Designing a nanobody against a terminase small subunit

The target is the terminase small subunit from Hyphomicrobiales, possibly a single domain of it: MFVEGDAMSPWARRWRDLVALHASDMGGAETLSEAQVSLVKRVATIEVELEQMDGKLSMGEKVDLDAYTRASGHLRRILDSLGIKRTARDITPPDLKTYMAAKREAAR

The starting nanobody, numbered sequentially like the target, is: QVQLQESGGGLVQAGGSLRLSCAASGSDLFDYILGWYRQAPGKQRELVAVIFEVLTQYADSVKGRFTISRDNAKNTVYLQMDSLRPEDTAVYYCNAVHIFNPSENYWGQGTQVTVSS

Folding the sequences together gives this model.
């Protein structure tokens, strides 16, 4: 239980971190329209739910696997439609050196 | 600048219910993580419930009895408190923290909830 400071649990903090990550991938929070922020928030919401289910599974607890599978599918479809995870791969012509350098920089 | 105003507190018998409201002014709550904290006399303030987007988290002591929700059209966040116990007696505070700028952290003045045996 948090004592003092803000309205944040560990999962609320994780959610905020994911929103910030996706906003950064899209060029920074200050560049996003209200609609883009709304979509990023929805993506982060699904990701937090999946991570909570992943945690339960890793501890041997039961989760609703149908819900897990549907959420995973919806997440993939939304990310694909936004181009968030594809943008870095689709823009550059095939140049292995450039691709590998970009990949190392992205991993940093 | 966001200002938060709680209401709905009062005296209630154990087993009863109350609904707290927290109305926001000065900005909408679209980009904020919203929560309820409480502080009993002589105790540290503790998180009761938080809502971020459509997700919610609760303190173990209130899980199953309390429900946080929000109404974006009314710019208001709620705490429905059911099956109240004397240990729920506290001043309840509304909190809003900006998603992208955590220095924007706002608190209401609080509303007293008293649960009698």
């Amino acid at each position: 239980m948090f004592v003092e400071g803000d309205a944040m649990s560990p999962w609320a903090r994780r959610w905020r971190d994911l929103v910030a990550l996706h906003a950064s991938d899209m060029g920074g929070a200050e560049t996003l329209s209200e609609a883009q922020v709304s979509l990023v928030k929805r993506v982060a919401t699904i990701e937090v739910e999946l991570e909570q289910m992943d945690g339960k599974l890793s501890m041997g607890e039961k989760v609703d696997l149908d819900a897990y599978t549907r959420a995973s599918g919806h997440l993939r479809r939304i990310l694909d439609s936004l181009g968030i995870k594809r943008t870095a791969r689709d823009i550059t012509p095939p140049d292995l050196k450039t691709y590998m350098a970009a990949k190392r920089e992205a991993a940093r | 600048q966001v200002q938060l105003q709680e209401s709905g507190g009062g005296l209630v018998q154990a087993g009863g219910s109350l609904r707290l409201s927290c109305a926001a002014s000065g900005s909408d709550l679209f980009d904020y993580i919203l929560g309820w904290y409480r502080q009993a006399p002589g105790k540290q303030r503790e998180l009761v419930a938080v809502i971020f987007e459509v997700l919610t988290q609760y303190a173990d002591s209130v899980k199953g009895r309390f429900t946080i929700s929000r109404d974006n059209a009314k710019n208001t966040v709620y705490l429905q408190m059911d099956s109240l116990r004397p240990e729920d007696t506290a001043v309840y505070y509304c909190n809003a923290v900006h998603i992208f700028n955590p220095s924007e952290n706002y608190w209401g003045q609080g509303t007293q909830v008293t649960v009698s045996s």

Every structure and every effect on binding here is computed, not measured.

We begin with I33V+L34T+E53Y, whose predicted effect is negative. In the starting binder, I33 in CDR1 rests on target W15 and R16, E53 in CDR2 forms a salt bridge with target K41, and L34 has no steady contact. The mutant cannot be placed reliably. Losing the charge pair may matter, but the substitutions are not separated.

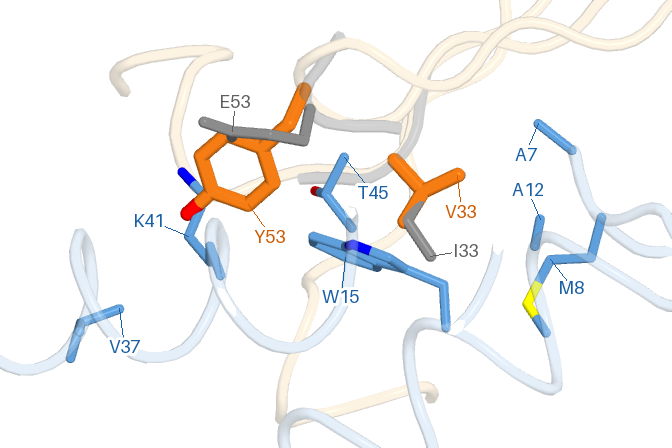
E53Y and I33V overlaid on the earlier pose near target W15 and K41, with old side chains gray, new ones orange and target residues blue. Dashes in these pictures mark polar contacts in a single prediction; some don't hold up in repeat predictions, and the text doesn't count them.

With F52R, predicted affinity is lower than for the starting design, still our baseline. This CDR2 phenylalanine lies against target W11, A12 and W15, a nonpolar patch that probably accommodates a charge poorly. The mutant's position is uncertain.

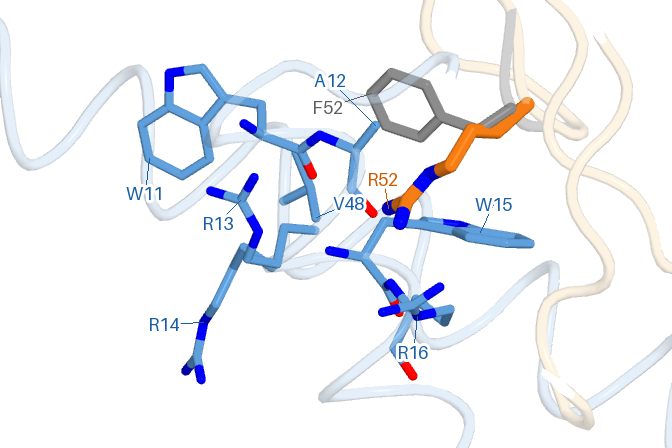
F52R overlaid on the earlier pose, with target W11, A12 and W15.

Next comes E53D+T56S+Y58L, all in CDR2, and the predicted effect is positive. The shorter acid at 53 stays on target W15 and trades the K41 salt bridge for a hydrogen bond to target T45. Binder positions 56 and 58 make no steady contact before or after, while binder I33 and W107 pick up target M8 and F2. We cannot credit any one substitution, and all three enter the baseline.

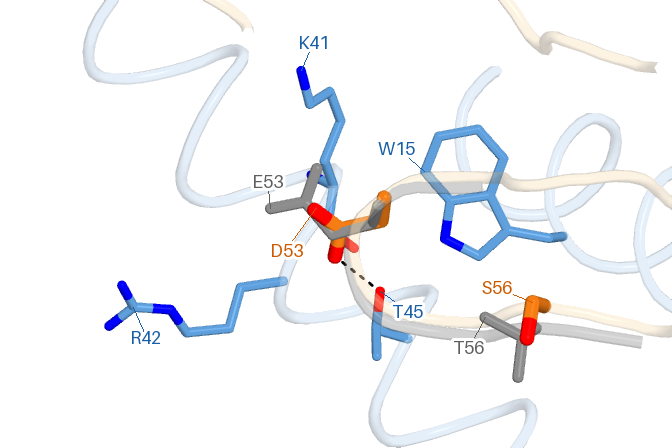
E53D and T56S with target W15, K41 and T45.

For I33F+V54G+L55T, predicted affinity is much lower, and no dependable pose emerges. Binder I33 sits among target M8, W15 and R16, V54 grazes target T45, and L55 covers target T45, V48 and E49. Crowding at 33 or lost nonpolar surface in CDR2 could be responsible.

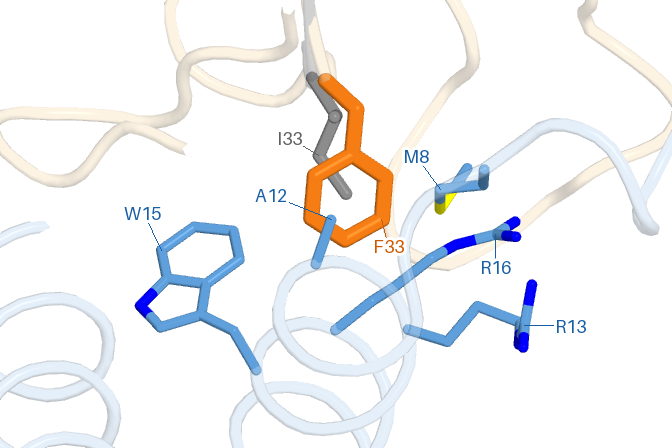
I33F overlaid on the earlier pose, with target M8, W15 and R16.

V97E, in CDR3, has a strongly negative predicted effect. The valine only brushes target R16, and the mutant has no trustworthy pose, so the contacts do not explain the loss.

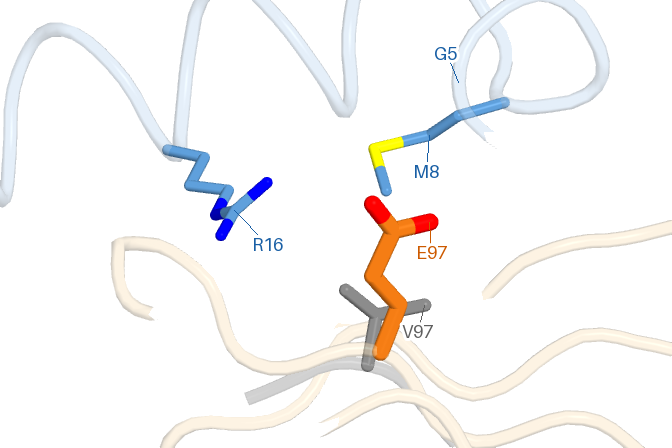
V97E overlaid on the earlier pose, with target M8 and R16.

D53K sends predicted affinity far lower. The aspartate touches target W15 and hydrogen-bonds to T45. Lysine would bring a positive charge near target K41, so repulsion is plausible, although the mutant's placement is unresolved.

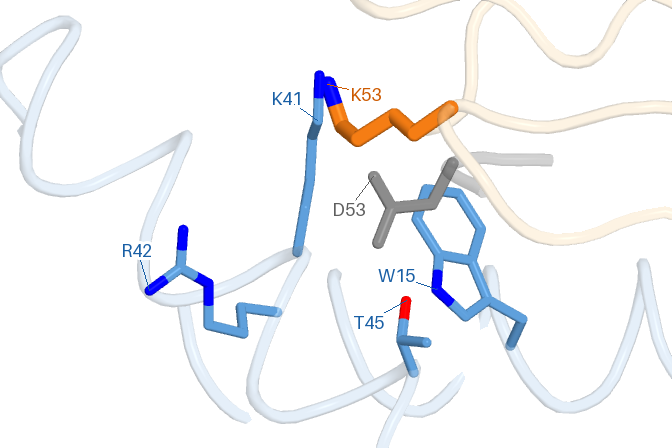
D53K overlaid on the earlier pose, with target W15, K41 and T45.

The predicted effect of F52I+L55N+F100A is also strongly negative, leaving no clear binding mode. It alters three hydrophobic contacts at once: binder F52 on the target's tryptophans, L55 on target V48 and its neighbors, and F100 in CDR3 on target V19, A23, A29 and V37. Their combined loss may be too much.

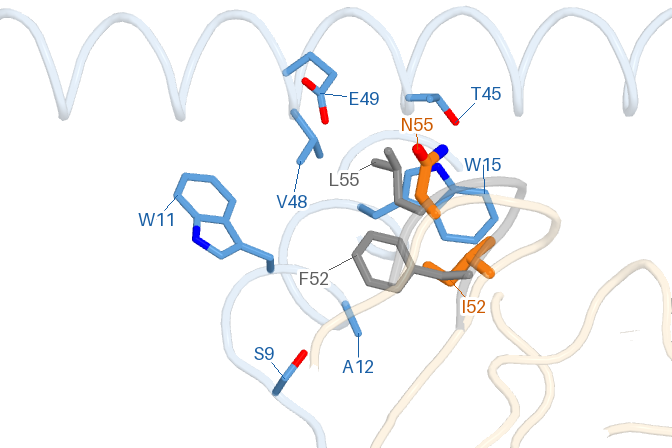
F52I and L55N overlaid on the earlier pose, with target W11, W15 and V48.

Now take F52P, where predicted affinity is higher. Proline keeps the phenylalanine's partners, target W11, A12 and W15, so an aromatic ring is not required. Around it, binder V50 reaches target W11, F30 shifts from target S38 to E34, and L55 leaves target V48. Binder D53 exchanges its T45 hydrogen bond for contact with target K41. The compact, rigid ring may help CDR2 settle against the tryptophans. This becomes the baseline.

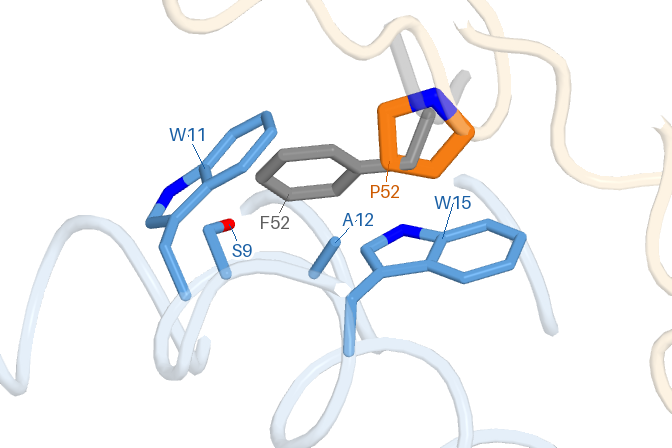
F52P with target W11, A12 and W15.

S56L gives a negative predicted effect. The CDR2 serine skims target W11, whereas leucine finds no steady partner and the pose shifts. Binder V54 and L55 gain contacts, but V50 leaves target W11 and A12, and F30 loses its packing on target K41. The extra bulk seems to disturb the fit indirectly.

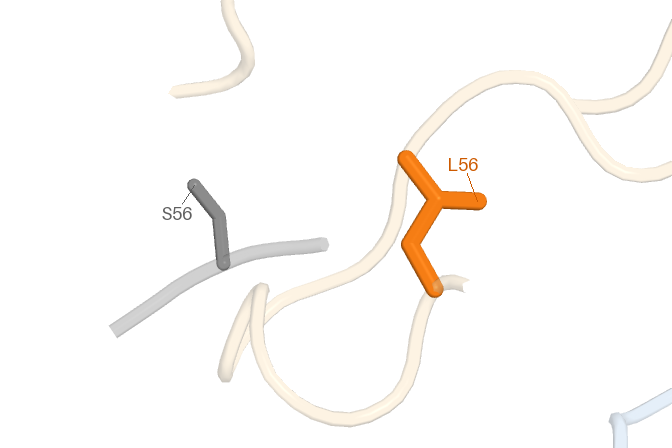
S56L, with the old binder laid onto the new pose.

With D53W, predicted affinity is far lower and the pose is uncertain. The aspartate lies against target W15 and K41, where a large neutral ring probably fits neither the space nor the charge.

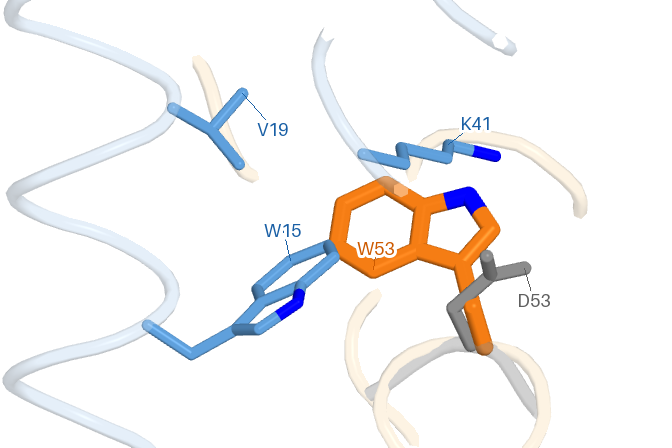
D53W overlaid on the earlier pose, with target W15, V19 and K41.

D53E restores the original residue, and its predicted effect is negative. Glutamate still touches target K41 but loses W15, even as binder F100 gains target V37. The charge is unchanged, so length appears to matter here.

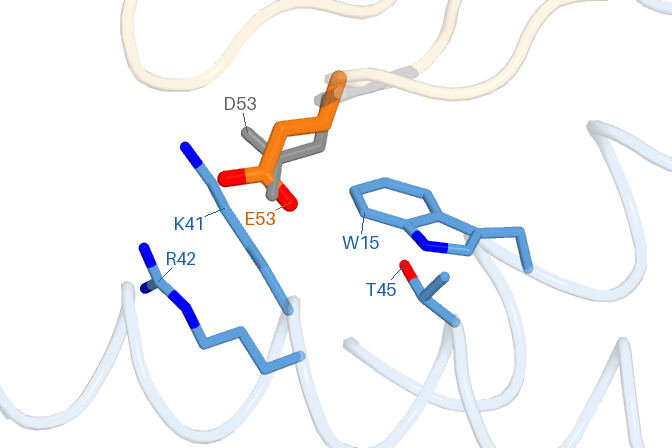
D53E with target W15, K41 and T45.

For F30E+I33V+I99Q, predicted affinity is lower. In CDR1, F30 lies across target E34, V37 and K41, and makes a backbone hydrogen bond to K41; glutamate hardly reaches that lysine. Valine at 33 loses target R16. In CDR3, glutamine at 99 keeps target W15 and swaps V19 for a hydrogen bond to K41. The new polar contact apparently cannot repay the lost packing.

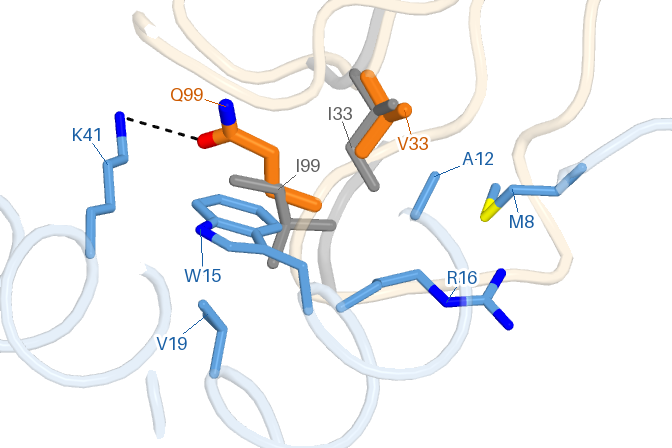
I99Q and I33V with target W15, R16, V19 and K41.

F30K+L55R+I99W has a large negative predicted effect, with no reliable pose. It puts a positive charge where binder F30 meets target K41, another where L55 meets target W11, T45 and E49, and a bulky ring where I99 meets target W15 and V19. Any of these could be the cause.

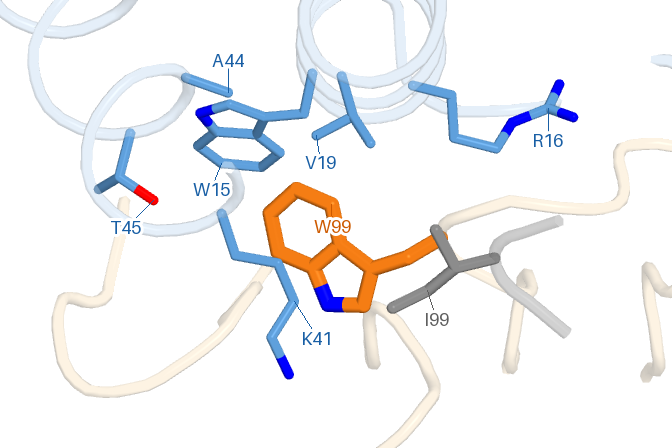
I99W with target W15, R16, V19 and K41.

D31N, in CDR1, yields higher predicted affinity and joins the baseline. Both side chains only graze target V37, so the contacts offer no explanation. Removing a negative charge in the region of target E34 might help.

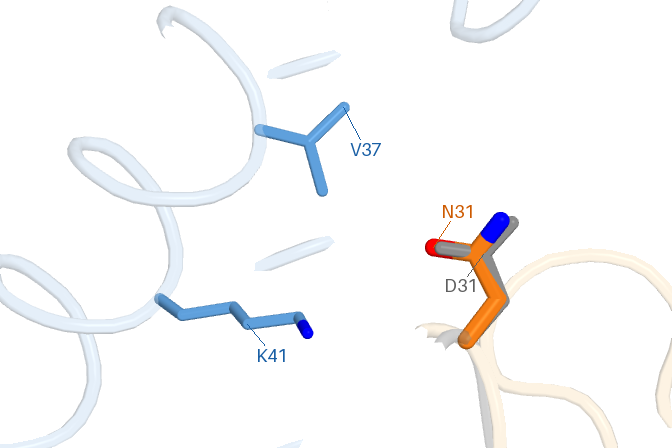
D31N with target V37 and K41.

V97A leaves predicted affinity essentially unchanged. In this baseline the valine rests on target M8, which alanine scarcely reaches, suggesting that this contact contributes little. We keep valine.

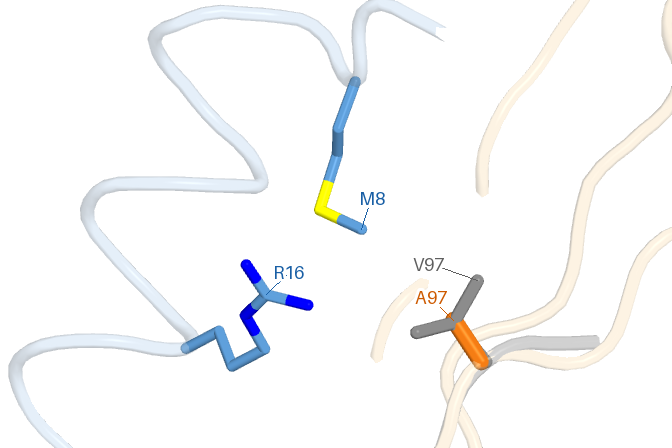
V97A with target M8 and R16.

For V97R, the predicted effect is positive. Arginine keeps target M8 and adds a hydrogen bond to the backbone of target D6. In the framework, binder R45 gains a backbone hydrogen bond with target G5, and L47 gains target M1, although binder D28 now comes near the like charge of target E34. A long, positive donor seems to suit the target's acidic N-terminal loop, which could also explain why glutamate fares badly and alanine changes little. We keep arginine.

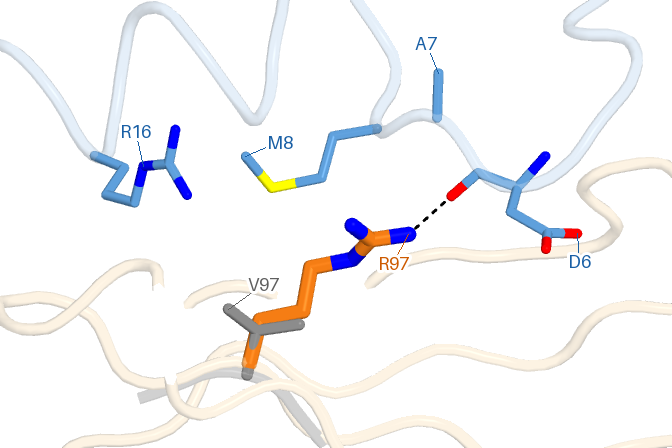
V97R with target D6, A7, M8 and R16.

The best design therefore carries D31N+F52P+E53D+T56S+Y58L+V97R. Its predicted affinity is far higher than at the start, and its interface is modelled with confidence.

Its sequence is: QVQLQESGGGLVQAGGSLRLSCAASGSDLFNYILGWYRQAPGKQRELVAVIPDVLSQLADSVKGRFTISRDNAKNTVYLQMDSLRPEDTAVYYCNARHIFNPSENYWGQGTQVTVSS

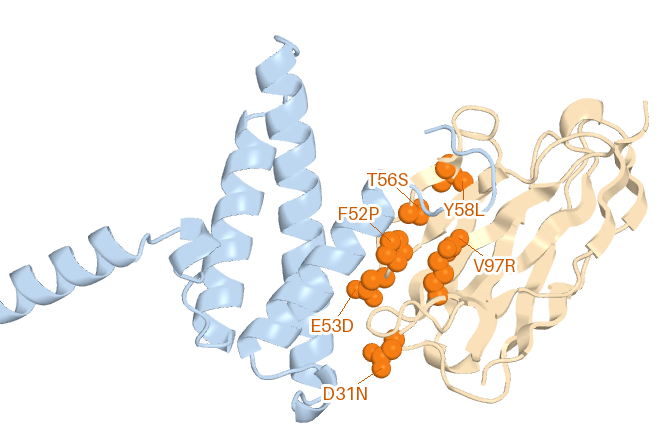
The final complex, target pale blue and binder pale orange, with side chains that differ from the start as orange spheres.

So what does this target want? The predictions favor nonpolar cover for its helical face at W11, A12, W15 and V19, supplied by binder I33, V50, P52 and I99, with proline preferred to phenylalanine at 52. Binder F30, L55 and F100 extend that cover, although the evidence for keeping them, like that for I33 and I99, comes from combined substitutions.

The predictions also favor a short acid at binder 53, beside target W15 and K41, asparagine over aspartate at 31, and arginine at 97, reaching the target's N-terminal loop. Binder Y37, R45, L47, D60 and W107 hold that loop too, largely through packing and hydrogen bonds to its backbone. What they advise against is arginine at binder 52, longer, bulkier or positive side chains at 53, leucine at 56, glutamate at 97, and trading several hydrophobic contacts for polar ones at once.